Antibody Fv variants against ZapA

The target is the bacterial cell division protein ZapA.

Target sequence: MKHISYSFSDSDIEVILFTLTVFPSLELEETEAQAAINLQCCRSAGEKLIKRRTDIAPNEFRVIYASLHAAQLINQGELETDTETKKKCTGYLFTINKLVSIFDKQMS

Starting Fv, with VH and VL each numbered sequentially: VH: EVQLVESGGGLVQPGGSLRLSCEASEILDGLYFMNWVRQAPGKGLEWVSIIYLELWIFYADSVKGRFTISRDNSKNTMYLQMNSLRAEDTAVYYCARGDLGYDFHFWGQGTLVTVSS VL: QSVLTQPPSVSAAPGQKVTISCSGSSSINDDYEFSWYQQLPGTAPKLLIYDNNKRPSGIPDRFSGSKSGTSATLGITGLQTGDEADYYCGTGYGLDDDIVFGGGTKLTVL

A model of the two together, with the target as the first chain:
Amino acid sequence: MKHISYSFSDSDIEVILFTLTVFPSLELEETEAQAAINLQCCRSAGEKLIKRRTDIAPNEFRVIYASLHAAQLINQGELETDTETKKKCTGYLFTINKLVSIFDKQMS
Amino acid sequence: EVQLVESGGGLVQPGGSLRLSCEASEILDGLYFMNWVRQAPGKGLEWVSIIYLELWIFYADSVKGRFTISRDNSKNTMYLQMNSLRAEDTAVYYCARGDLGYDFHFWGQGTLVTVSS
Amino acid sequence: QSVLTQPPSVSAAPGQKVTISCSGSSSINDDYEFSWYQQLPGTAPKLLIYDNNKRPSGIPDRFSGSKSGTSATLGITGLQTGDEADYYCGTGYGLDDDIVFGGGTKLTVL
């Protein structure tokens, strides 16, 4: 997954950035080392999206996809989080589902 | 309507420190880009720093290592801690709220920082 | 030198049209959109144009913007004496991946 051929809109990027802040808070990783790696990838992915960089790395795409999918699971009630975070995820329901679908196609 | 009010400017000697505040009339939520932009007397606009969701913080090269941006959502306030001040830091400092397009939709009136012996 | 180059000044008579250019260096990423700001004397900047050609609410349609490659143009028609100000272009990507402004253009309405 070196490259996503889809062009993200500002609205898409806003949603992705939000989900990149949610993913580390869910503490889904089995080790502290993996959690630290994923957090750094979330930070670097967000930086590149904010700056409209074209050199998004495979690990950065992976955490973007994981973050969107986790938010989708929150909306489906399959993953727990605080009430405020769930409210925001629900407000982004359409965009989250659209972006997960795009990533699913790129990964198949 | 969002209103931004800067405070904390003043006269300081080179090598000194100063903390600027930007208070917003509405709750600063983590979805907006909050910025400091400065303007030296008679000069153009220069971007200084941005904070988004406290996770993404960037600085202009001219201030890296000396300035620290932060925000306190409980007080609806953004801060700029300025250390090791130099004469070339003399400027009016504006806080500005933008978006992902780097479009600064809301600006404060500015606070003057003068760095002089 | 500035990554975004603007002429230092432009002038035109009331009622006329003026354009202000903003030329990006080769380091400007073509994916970024331009904004334009008006700064009246003694005041904070105000956003005139975002996303290359969009106007915020309250900005009259005599202000227009366009982009061609890494360059942008602000157009002002029906010039008024109240348009006398400094004008800045801006974008989110520069040589060092910083948010950048052009050097500014002083508009004089003669």

The structures and effects on binding described here all come from computer prediction, and none from a laboratory measurement.

1. We begin with VL Gly94 to Ser, in CDR-L3, where the glycine has no steady contact with the target. By the score, this variant is far superior to the start and becomes the current lead. The serine makes no steady contact either, but VL Tyr32 gains a hydrogen bond to the backbone of target Ile50, while VL Asp97 stops resting against target Lys51. The benefit is probably indirect, perhaps because serine restricts a flexible loop.

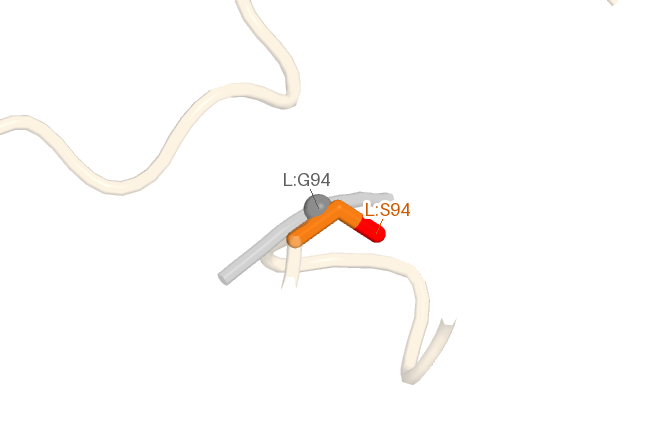
VL Gly94 to Ser, with the old side chain gray and the new one orange; target residues, blue in these close-ups, are too distant to appear here. In every panel, a dashed line is a polar contact in that particular model; the text goes by what most predictions agree on, which may be fewer bonds.

2. Next is VH Leu55 to Ile, in CDR-H2, where the leucine lies against target Thr21 and Arg43. The score is essentially unchanged, and we keep the current lead. Isoleucine touches the same two residues, so this spot seems to accept either branching pattern.

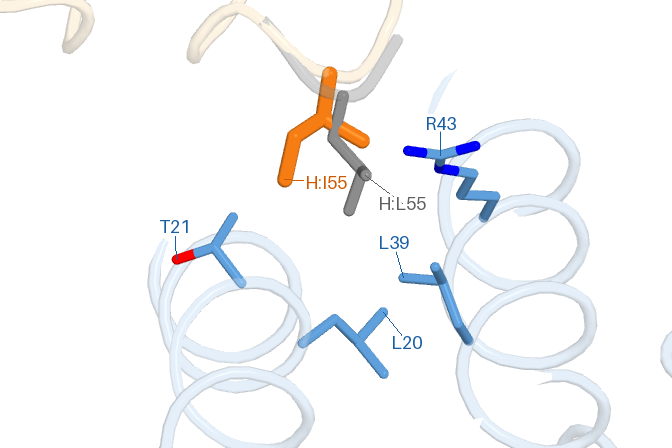
VH Leu55 to Ile, with target Leu20, Thr21, Leu39 and Arg43.

3. Now consider VL Tyr32 to Asn, in CDR-L1. The tyrosine hydrogen-bonds to the backbone of target Ile50 and Lys51 and leans on Arg52. The variant is inferior by the score. Asparagine holds no steady contact, probably because it lacks the reach and broad ring of tyrosine.

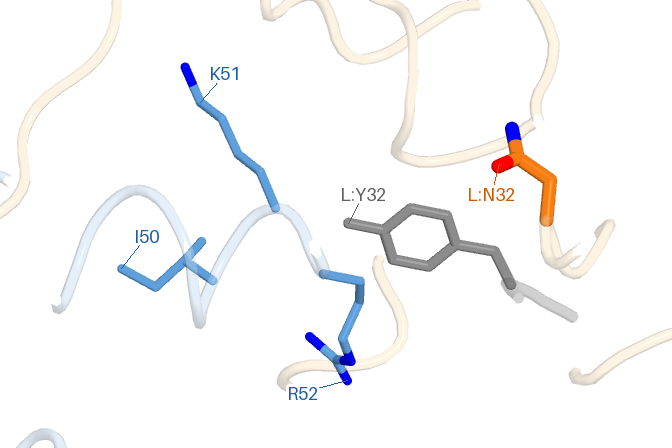
VL Tyr32 to Asn, with target Ile50, Lys51 and Arg52.

4. In the same loop, we change VL Asn29 to Ile. The asparagine only grazes target Lys51 and Arg52. By the score, the result is far inferior to the current lead. The complex cannot be modelled with confidence, so we have no new contacts to read. A small polar residue may suit the loop, or these charged neighbors, better than a hydrophobic one.

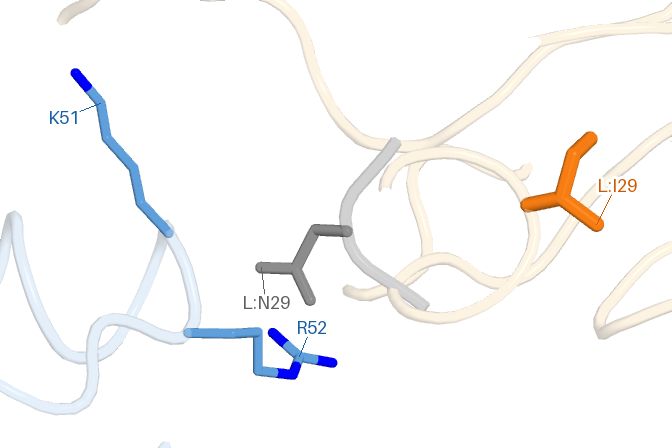
VL Asn29 to Ile, laid onto the earlier design's pose, with target Lys51 and Arg52.

5. Take VL Asn29 to Tyr, again replacing that light touch on target Lys51 and Arg52. This variant is far inferior by the score. The tyrosine finds no steady partner, and VL Tyr32 loses its bond to the backbone of target Ile50. Both replacements are bulkier and more hydrophobic than asparagine, which may unsettle CDR-L1.

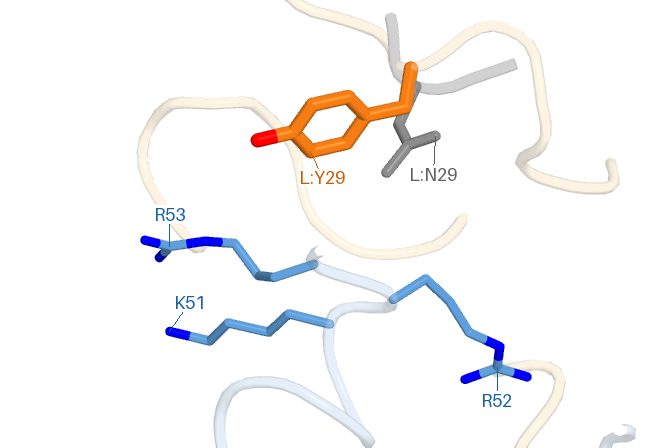
VL Asn29 to Tyr, with target Lys51, Arg52 and Arg53.

6. Moving to CDR-H3, we try VH Gly101 to Trp, where the glycine just brushes target Asp10 and Arg52. The score marks it as far inferior. Tryptophan does contact target Ile50 and Lys51, with a hydrogen bond to the Ile50 backbone. But its neighbor, VH Leu100, loses target Ile13 and Glu14 and its own backbone bond to Arg52. The large ring apparently makes its contacts by displacing existing ones.

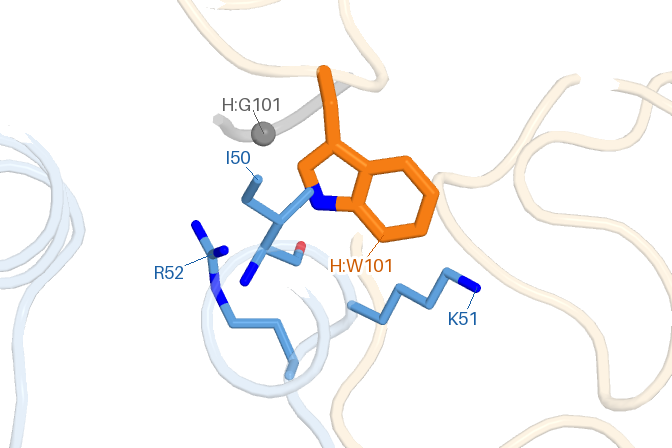
VH Gly101 to Trp, with the old binder laid onto the new pose, beside target Ile50, Lys51 and Arg52.

7. With VL Tyr32 to Glu, we replace the ring that rests on target Arg52 and bonds to the Ile50 and Lys51 backbone. The variant comes out inferior by the score. Glutamate forms no steady contact despite the positive charges nearby, although VL Asp97 regains target Lys51. Opposite charge alone seems a poor substitute for the tyrosine's fit.

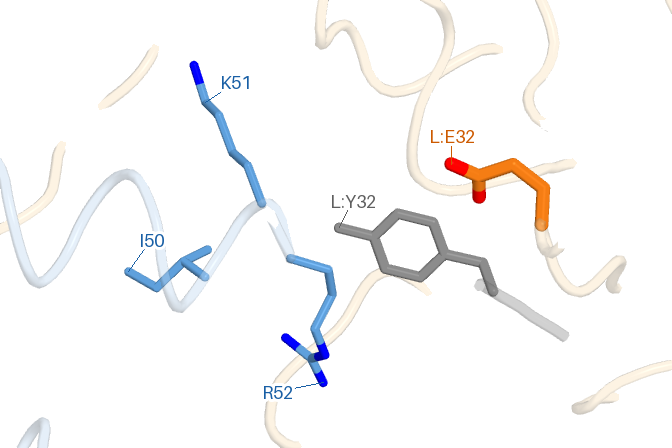
VL Tyr32 to Glu, with target Ile50, Lys51 and Arg52.

8. In CDR-H1, the edit is VH Phe33 to Trp, and the phenylalanine sits against target Ile50. By the score, this one is far inferior. Tryptophan keeps Ile50 and adds target Leu17, and VL Asp97 touches target Lys51 again. These contacts do not explain the result, though the larger ring may crowd its surroundings.

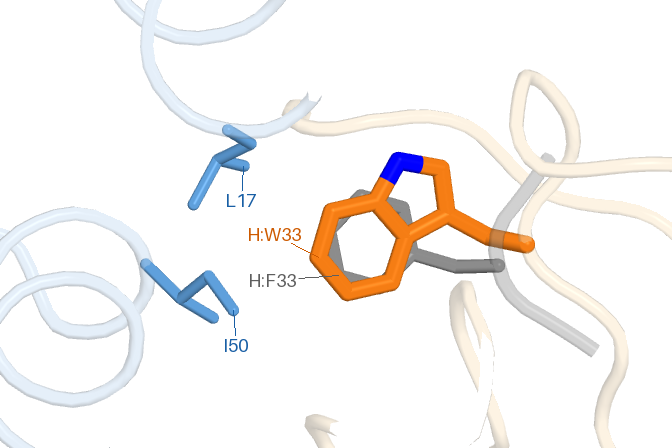
VH Phe33 to Trp, with target Leu17 and Ile50.

9. We turn to VL Tyr32 to His, at the residue that engages the backbone of target Ile50 and Lys51 and lies along Arg52. Against the current lead, it is inferior by the score. Histidine keeps none of these contacts steadily. It is aromatic and can hydrogen-bond, but is probably too short to stand in for tyrosine.

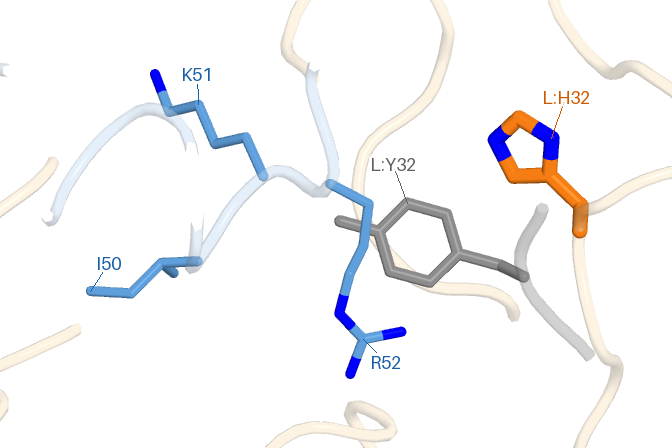
VL Tyr32 to His, with target Ile50, Lys51 and Arg52.

10. Back in CDR-H2, we change VH Phe58 to Leu. The phenylalanine covers target Glu47, Ile50 and Lys51. The score rates the variant far inferior. No reliable pose emerges, so we can only infer that this surface needs the particular shape of a phenyl ring as well as its hydrophobicity.

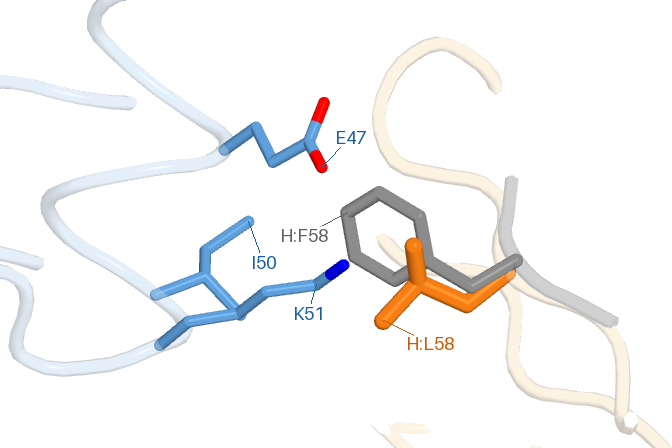
VH Phe58 to Leu, laid onto the earlier design's pose, with target Glu47, Ile50 and Lys51.

11. In CDR-L3 we try VL Tyr93 to Arg, where the tyrosine rests against target Lys51. It proves far inferior by the score. The arginine contacts target Arg52, putting two positive charges close together. VH Tyr102 gains contact with target Ile50, but VH Phe58 loses it, and VL Tyr32 loses both its Ile50 bond and its contact with Arg52. Repulsion plausibly disturbs this whole patch.

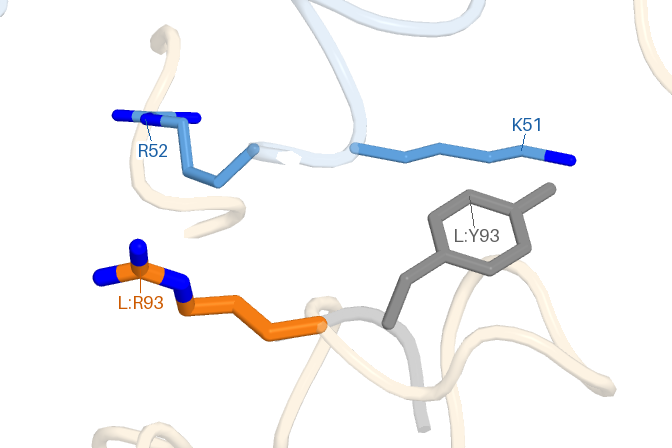
VL Tyr93 to Arg, with target Lys51 and Arg52.

12. Now comes VL Tyr32 to Lys, in place of the tyrosine that holds the target from Ile50 to Arg52. By the score, the variant is inferior. Lysine has no steady contact, VH Leu100 loses target Asp10, and VL Asp97 picks up target Lys51. Since neutral and acidic replacements also fall short, the missing tyrosine is a likelier cause than the added charge.

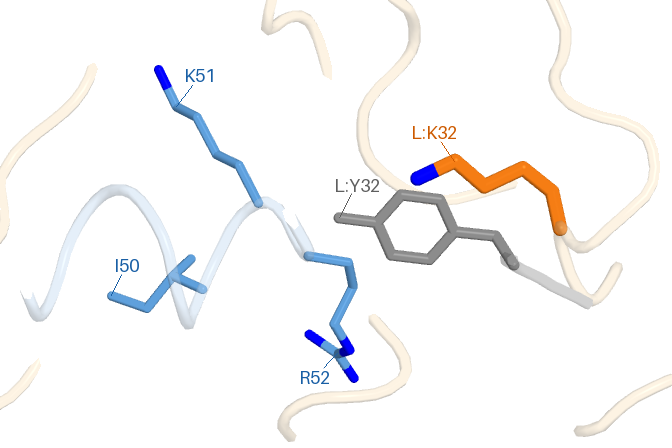
VL Tyr32 to Lys, with target Ile50, Lys51 and Arg52.

13. Consider VH Leu100 to Tyr, in CDR-H3. The leucine nestles against target Asp10, Ile13 and Glu14, and its backbone hydrogen-bonds to Arg52. The outcome is far inferior by the score. The prediction settles on no trustworthy arrangement, perhaps because a long, rigid ring cannot fit where leucine does.

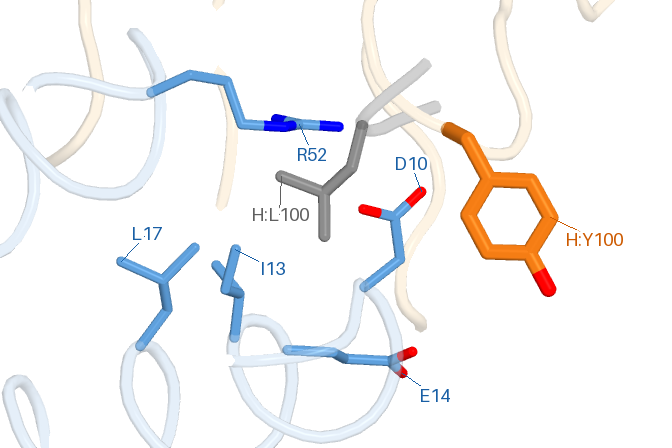
VH Leu100 to Tyr, laid onto the earlier design's pose, with target Asp10, Ile13, Glu14, Leu17 and Arg52.

14. Two positions along is VH Tyr102 to Ile. In the current lead, this tyrosine only skims target Ile50. The variant is superior by the score and becomes the current lead, carrying VL Ser94 with it. Isoleucine has no steady target contact. However, target Arg52 now bonds to the backbone of VL Asp31 instead of VH Leu100, and VL Asp97 regains target Lys51. The smaller side chain may let the surrounding loops settle more favorably.

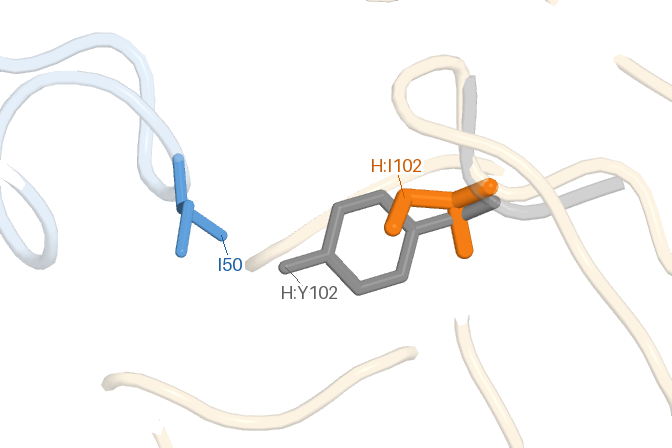
VH Tyr102 to Ile, with target Ile50.

15. On this background we make VL Gly92 to Arg, at a CDR-L3 glycine without steady target contact. By the score, it is far inferior to the current lead. Arginine hardly reaches target Ile50 and Lys51, and the backbone bond of VL Tyr32 shifts from Ile50 to Lys51. VL Asp31 loses its bond to target Arg52, and VL Asp97 its salt bridge with Lys51. Bulk and positive charge probably both disrupt this network.

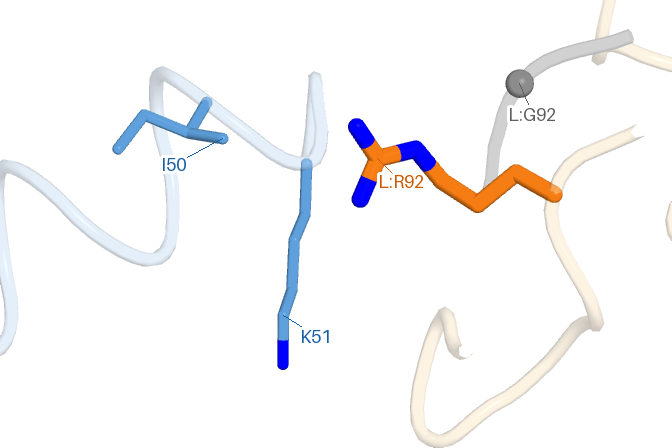
VL Gly92 to Arg, with target Ile50 and Lys51.

16. With VH Phe58 to Tyr, we add a hydroxyl to the ring lying across target Glu47, Ile50 and Lys51. The variant is far inferior by the score. Tyrosine keeps Glu47 and Lys51 but loses Ile50, suggesting that the hydroxyl shifts the ring off its hydrophobic partner. Together with the leucine result, this points to a close fit for phenylalanine.

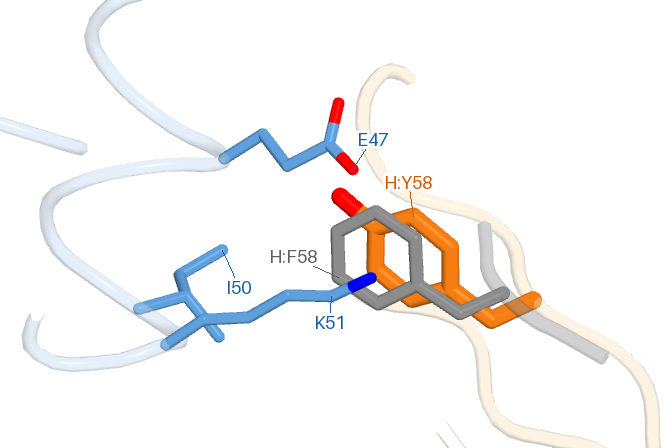
VH Phe58 to Tyr, with target Glu47, Ile50 and Lys51.

The best design overall is variant 14, which combines VL Gly94 to Ser with VH Tyr102 to Ile. It is far superior to the start by the score, and its interface is predicted with confidence.

Final sequence: VH: EVQLVESGGGLVQPGGSLRLSCEASEILDGLYFMNWVRQAPGKGLEWVSIIYLELWIFYADSVKGRFTISRDNSKNTMYLQMNSLRAEDTAVYYCARGDLGIDFHFWGQGTLVTVSS VL: QSVLTQPPSVSAAPGQKVTISCSGSSSINDDYEFSWYQQLPGTAPKLLIYDNNKRPSGIPDRFSGSKSGTSATLGITGLQTGDEADYYCGTGYSLDDDIVFGGGTKLTVL

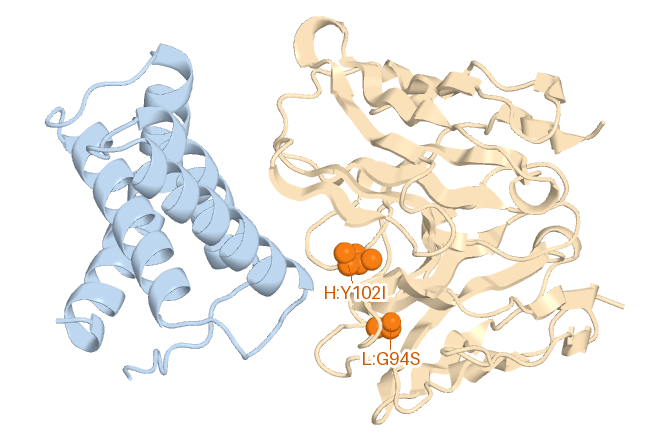
The whole final complex, with the target pale blue, the binder pale orange and the side chains that differ from the start as orange spheres.

So what does ZapA want from a binder? On its helices, the predictions favor closely fitted hydrophobic side chains. VH Trp56, which no variant changes, spans target Leu17, Leu20, Thr21, Arg43, Gly46, Glu47 and Ile50, and hydrogen-bonds to the Arg43 backbone. VH Tyr52 and Leu53 flank it, contacting target Leu17 and Thr21 respectively. Around target Ile50, the preference is for phenylalanine at VH 33 and 58, and for leucine at VH 100, which also reaches target Asp10 and Ile13. VH 55 accepts leucine or isoleucine.

At the positively charged edge formed by target Lys51 and Arg52, the predictions favor tyrosine at VL 32 and 93 and the small, polar VL Asn29. The modelled complex adds a salt bridge from VL Asp97 and a backbone bond from VL Asp31. VL Ser94 and VH Ile102 are both favored without steady target contact, so the residues shaping the loops deserve attention too.

The predictions argue against arginine at VL 92 or 93, bulky residues at VL 29, and larger aromatic side chains at VH 33, 58, 100 or 101, even when they add contacts.